This site on the DUF4369 domain-containing protein from the Bacteroidota/Chlorobiota group mixes acidic side chains, lysines and exposed loop backbone with a few nonpolar patches. To cover it, a binder has to make up for the water it strips from polar groups.

The target sequence: MKLLYTLLFLFIVSCSSGNQTSKNDKLVQALNNPDLTIRGNLVEIGPNEYRVDYYDIHEKDSHFAFLNKKGYQGGGPSWLGIIYGAIQMSDPTIAAKIRFDDEAEGLAIWSSDRESLNKVGRLISMVKSDESIILKAIQVAEQAGEME

The starting design, a 90-residue minibinder: QRLPEPLREILRALRGAVREAFADDEELKERGLGRYRELYREISENPDAPPEEVYERARRFLQAVFGSDEFIFLVDAFVRYWARWRERRR

A model of the two together, with the target as the first chain:
Amino acid sequence: MKLLYTLLFLFIVSCSSGNQTSKNDKLVQALNNPDLTIRGNLVEIGPNEYRVDYYDIHEKDSHFAFLNKKGYQGGGPSWLGIIYGAIQMSDPTIAAKIRFDDEAEGLAIWSSDRESLNKVGRLISMVKSDESIILKAIQVAEQAGEME
Amino acid sequence: QRLPEPLREILRALRGAVREAFADDEELKERGLGRYRELYREISENPDAPPEEVYERARRFLQAVFGSDEFIFLVDAFVRYWARWRERRR
């Protein structure tokens, strides 16, 4: 009985959001804000092949306990979802340019486009600075089945 | 160690069930979500676990959190997919 309500609830929430995610002004502005720290460690693997290693998730402004209280893993799997949500709320075209590879302690983000990775790093900074934004990003990721 | 999407979907359904069951009791909800997180971690960290071990862990979770087998059909579906997924990787 409760599973039917849970599945119906998830379906209703998805349908009520329609086919597009509403933009968040702070996240849109963060994409190119030169004053925001670009989180993660960018490594050039080869010509036009870049990787950001985001393993300093818990250094300053850790959200581990907060995420755990809500039932989320708190590390790489959770931050994959949060970053996905922030992308959808700012510039969804970034999603097609990157690939995630998450582990318990962090995640790697691969792209041939260095600028996209820098934008992701700025989105991380913005999300960590504002609890209301992180909650919205989580909600978007939940609706897409990307939040763990 | 990322679990396949069908398994993650069932785990999310279990998480939703905890939230719904304890919507009006934050303390019980937090404890149930904590047990959910432990189950998720145990399963993710042991991708080669036998299906019967996964079943026992998930059933213990149902008893500890809900005190019943109301959601046993989710565990049954999870274990069936787990068994096929494990066999394909051997």

Every structure here was modelled, and every effect rests on a computed assessment of the interface, not on measurement. "The template" means the best design so far, and residues belong to the binder unless marked as the target's.

## Variant 1: E30->P

E30->P in the binder greatly weakened predicted binding. E30, in helix 2, had packed against target K69 and formed a salt bridge with it. The variant had no reliable pose. Proline removed the charge and probably also disturbed the helix.

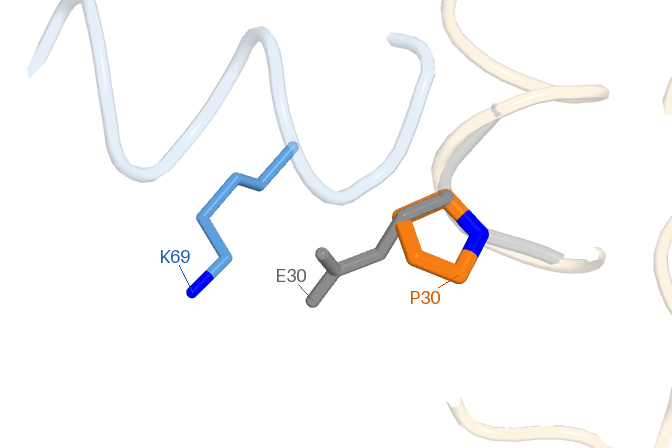
E30->P beside target K69, with the old side chain gray, the new one orange and target residues blue. Throughout, dashed lines are the polar contacts of just the one model drawn; the text follows the consensus of the predictions, so the two can differ.

## Variant 2: R15->L

With R15->L, the complex was predicted to form far less readily. From helix 1, R15 had lain against target Y72, paired with target E142 and hydrogen-bonded to the backbone of target M147. Leucine can make neither polar link, and no dependable pose emerged.

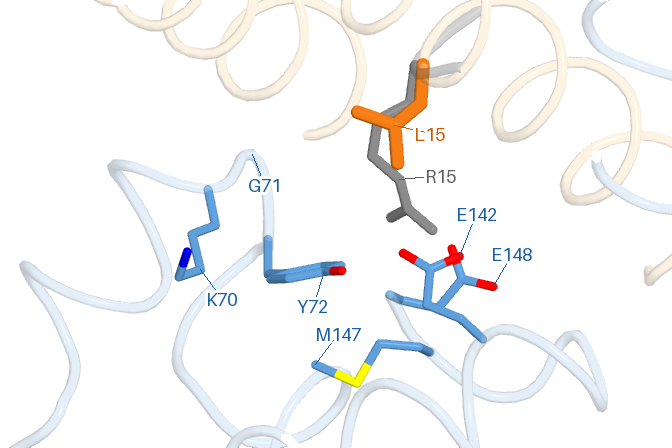
R15->L among target Y72, E142 and M147.

## Variant 3: Q1->G

In a word, the prediction for Q1->G was better. Q1, in the N-terminal loop, had held no steady contact. G1 made a backbone-to-backbone hydrogen bond with target D102, perhaps because glycine allowed a closer approach, and F71 gained packing against target T6. This became the template.

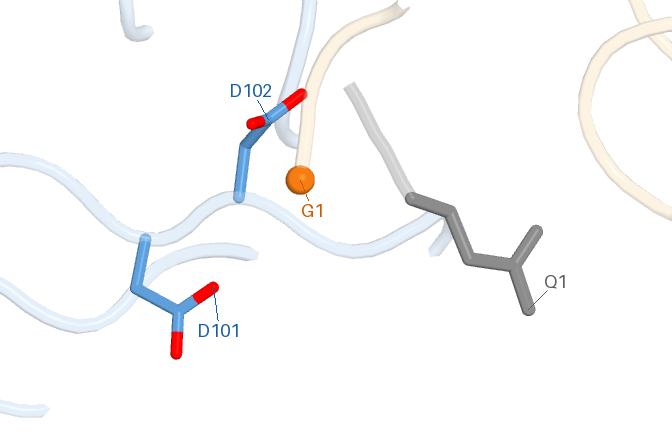
Q1->G near target D101 and D102.

## Variant 4: Y36->W

Y36->W sharply weakened modelled binding. Y36, in helix 2, had only grazed target G71, yet the variant could not be placed with confidence. That slight contact did not explain the loss, though the larger ring may have been hard to accommodate.

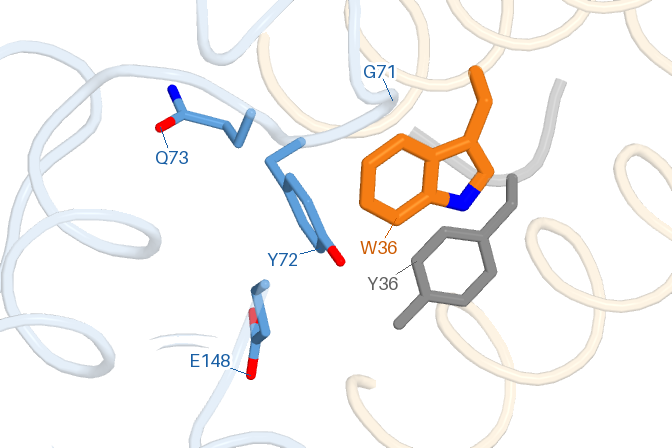
Y36->W with target G71, Y72, Q73 and E148.

## Variant 5: A21->N

After A21->N, the complex was expected to form much less readily. A21 had no lasting target contact, so contacts did not explain why the pose became uncertain. Asparagine favors helices less than alanine and may have destabilized helix 1.

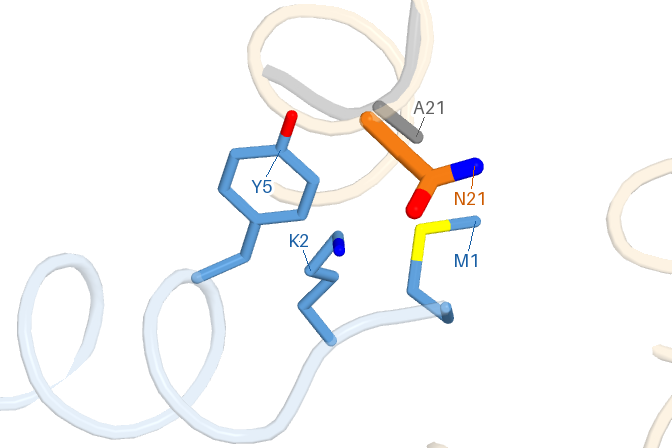
A21->N with target M1, K2 and Y5.

## Variant 6: R12->K

The computed verdict on R12->K was worse. Lysine kept this helix 1 position's hydrogen bond to the backbone of target G145, but lost the packing there and the salt bridge to target E148. R37 also came off target Y72. Positive charge alone apparently could not replace arginine's broad guanidinium group.

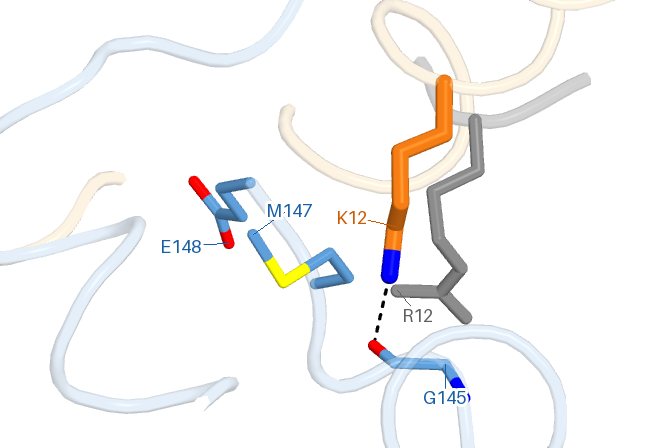
R12->K beside target G145, M147 and E148.

## Variant 7: R15->V

R15->V severely weakened predicted binding. No trustworthy pose remained in place of arginine's contacts with target Y72, E142 and M147. Short, uncharged valine presumably could not span these partners.

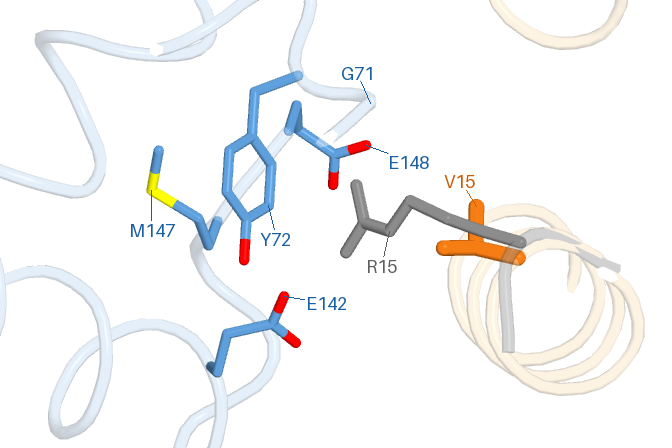
R15->V near target Y72, E142 and M147.

## Variant 8: R15->M

With R15->M, the modelled complex formed far less readily, and its pose was unresolved. Methionine is long and flexible, but cannot pair with target E142 or donate a hydrogen bond to target M147. Length alone seemed insufficient.

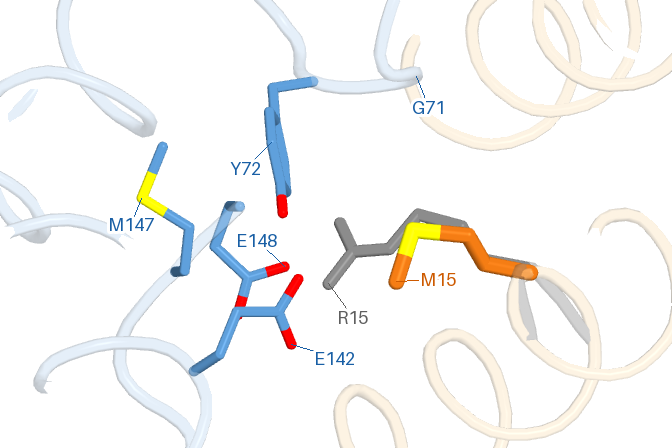
R15->M with target Y72, E142 and M147.

## Variant 9: R2->H

Summed up, R2->H was far worse in the prediction. From its loop, R2 had hydrogen-bonded to the backbones of target P77 and E146, formed a salt bridge with the latter and rested on target L80. Histidine, shorter and mostly neutral, probably could not sustain this network, and the variant had no reliable placement.

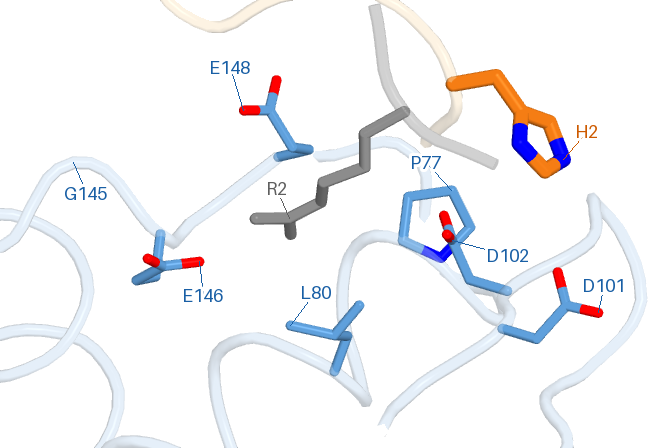
R2->H among target P77, L80 and E146.

## Variant 10: R2->N

R2->N greatly weakened computed binding and left the pose uncertain. Asparagine can donate hydrogen bonds, but it lacks the charge to pair with target E146 and probably the reach to meet target P77 and L80.

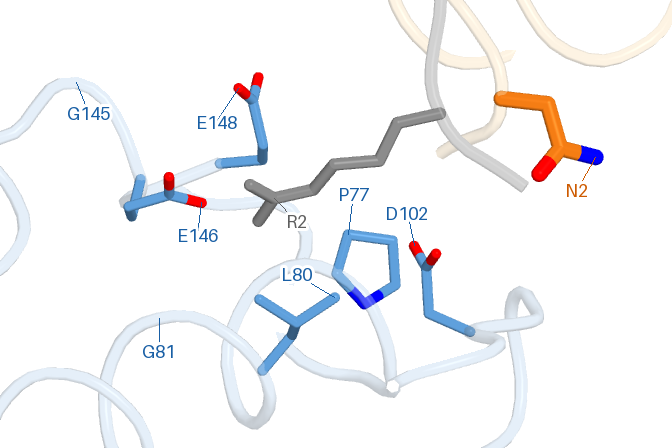
R2->N near target P77, L80 and E146.

## Variant 11: F71->L

After F71->L, the complex was predicted to form much more readily. F71, in a loop, had packed against target T6, whereas L71 held no steady contact. The contacts did not explain the gain, though a smaller hydrophobic side chain may have eased the fit. This became the template, with G1 retained.

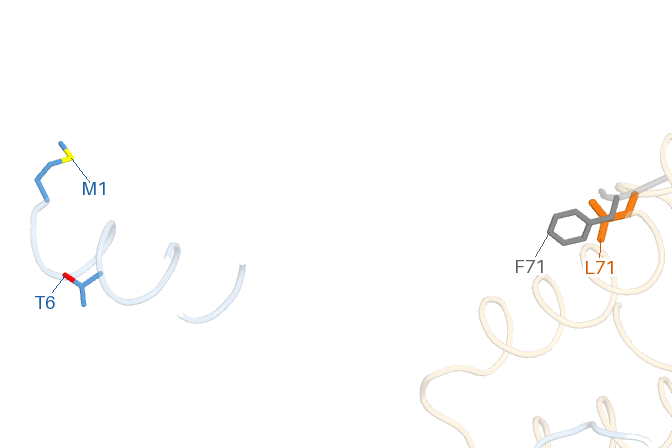
F71->L with target M1 and T6.

## Variant 12: Y40->A

In short, Y40->A was predicted to be far worse. Y40, in helix 2, had packed against target Q73 and E148 and hydrogen-bonded to the latter. Alanine kept none of this, likely leaving a gap, and G1 lost its backbone hydrogen bond to target D101.

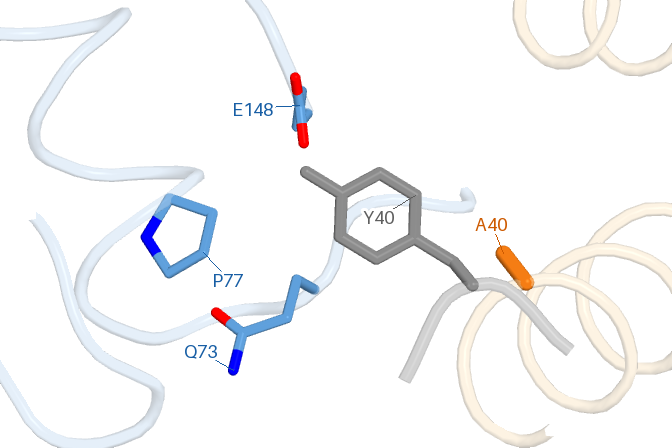
Y40->A beside target Q73, P77 and E148.

## Variant 13: G1->Y

G1->Y strongly weakened modelled binding. Glycine's backbone hydrogen bonds with target D101 and D102 gave way to a faint touch on target E103. R2 left target L80 and gained a salt bridge with target D102, while R15 and R19 added contacts with target E148 and Y72, respectively. These apparently did not offset the lost fit at the terminus.

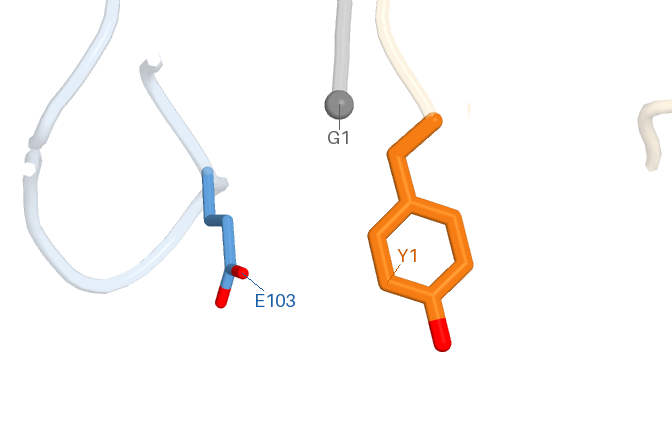
G1->Y with target E103.

## Variant 14: R15->Y

With R15->Y, the complex was expected to form far less readily, and no credible pose appeared. Tyrosine offers a ring and a hydroxyl but no positive charge for target E142. All four replacements pointed to a need for arginine's combination of charge, reach and hydrogen bonding.

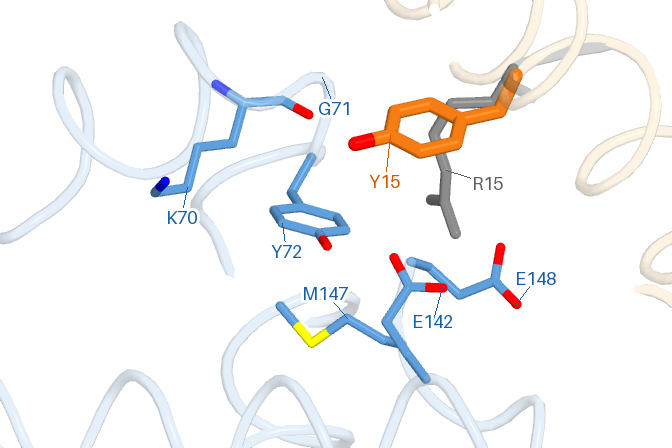
R15->Y among target Y72, E142 and M147.

## Variant 15: R19->M

The computed verdict on R19->M was much worse. R19, in helix 1, had paired with target E142 and hydrogen-bonded to target Y72 and the backbone of target K70. Methionine made no lasting contact. R15 took over both hydrogen bonds but lost its own to target M147, and G1 lost its bond to target D101. One arginine seemingly could not do the work of two.

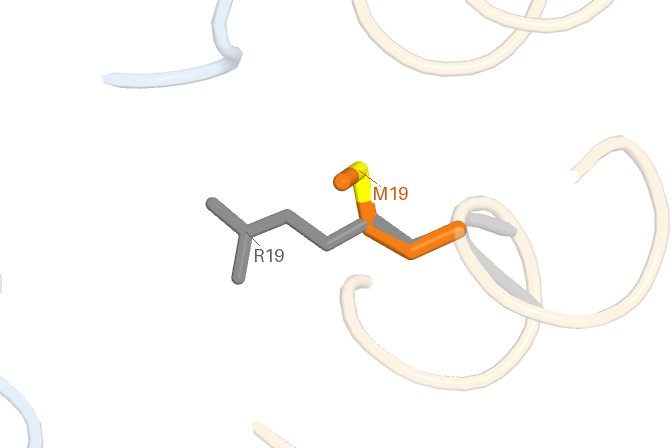
Close-up of R19->M in the binder.

## Variant 16: R37->V

R37->V strengthened predicted binding. In helix 2, valine gave up arginine's packing and backbone hydrogen bond at target N68 but still lay against target G71 and Y72. R15 gained packing on target G71, Y40 met target P77, and R41 hydrogen-bonded to the backbone of target Q73. The compact side chain may have let the helices seat more closely. This became the template, keeping G1 and L71.

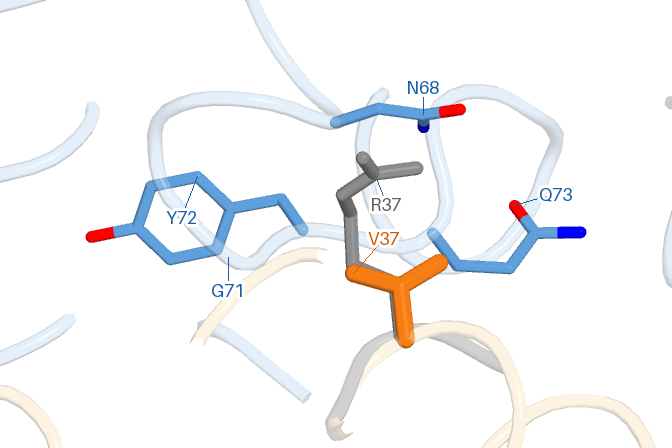
R37->V with target N68, G71, Y72 and Q73.

## Variant 17: E45->F

After E45->F, the complex was predicted to form about as readily. Phenylalanine kept this helix 2 position's contact with target A104 and added target Q73 and P77, while R2 gained a salt bridge to target E148. The extra contacts brought no clear benefit, so the template kept E45.

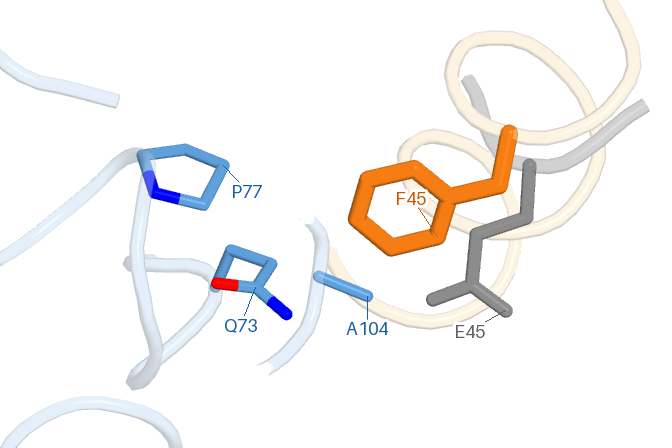
E45->F beside target Q73, P77 and A104.

## Variant 18: E70->K

In a word, the prediction for E70->K was worse. E70, in a loop, had only brushed target L3, and lysine held no steady contact. The contacts explained little, though a positive charge may be unwelcome near target K2.

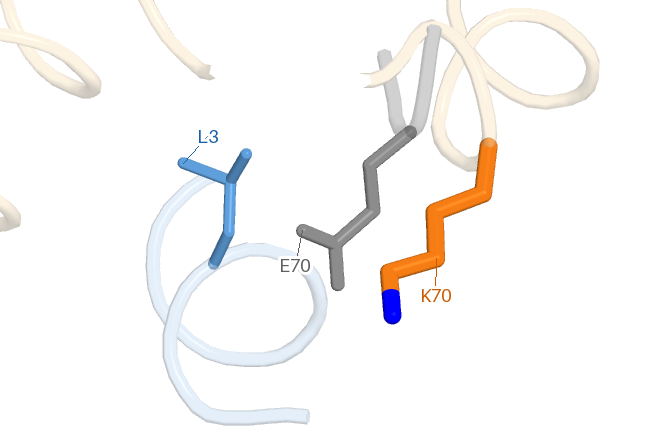
E70->K with target L3.

## The best design

Variant 16, carrying Q1->G/R37->V/F71->L, ranked best, far above the start and with a confidently predicted interface.

Its sequence: GRLPEPLREILRALRGAVREAFADDEELKERGLGRYVELYREISENPDAPPEEVYERARRFLQAVFGSDELIFLVDAFVRYWARWRERRR

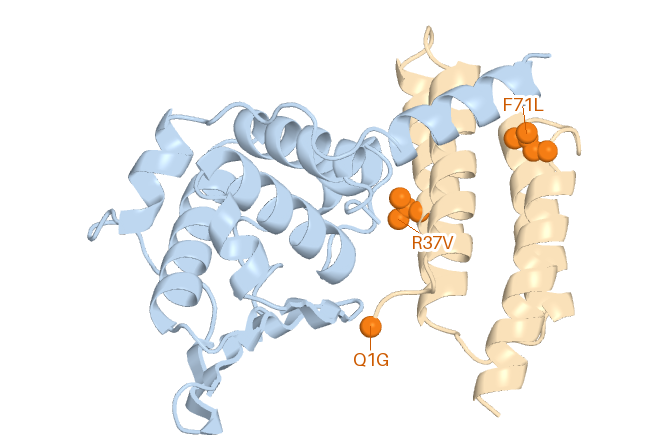
The whole final complex, with the target pale blue, the binder pale orange and side chains that differ from the start as orange spheres.

## What this target wants

The predictions favored arginines that reach the target's acidic side chains and exposed backbone: R2 at target E146, R12 at target G145, and R15 and R19 around target E142 and Y72. Beside them, helix 2 supplied packing, with L33 on target K70 and G71, compact V37 on target G71 and Y72, and aromatic Y40 on target Q73, P77 and E148. Glycine was preferred at position 1, where its backbone met target D101 and D102. Leucine was preferred over phenylalanine at 71 and lay against target L3 in the final model.

The predictions argued against replacing those four arginines, even with lysine at 12, and against proline at 30, alanine at 40 or tyrosine at 1. They also disfavored asparagine at 21, tryptophan at 36 and lysine at 70, although those positions had little or no target contact. Added contacts alone, as with phenylalanine at 45, did not ensure better predicted binding.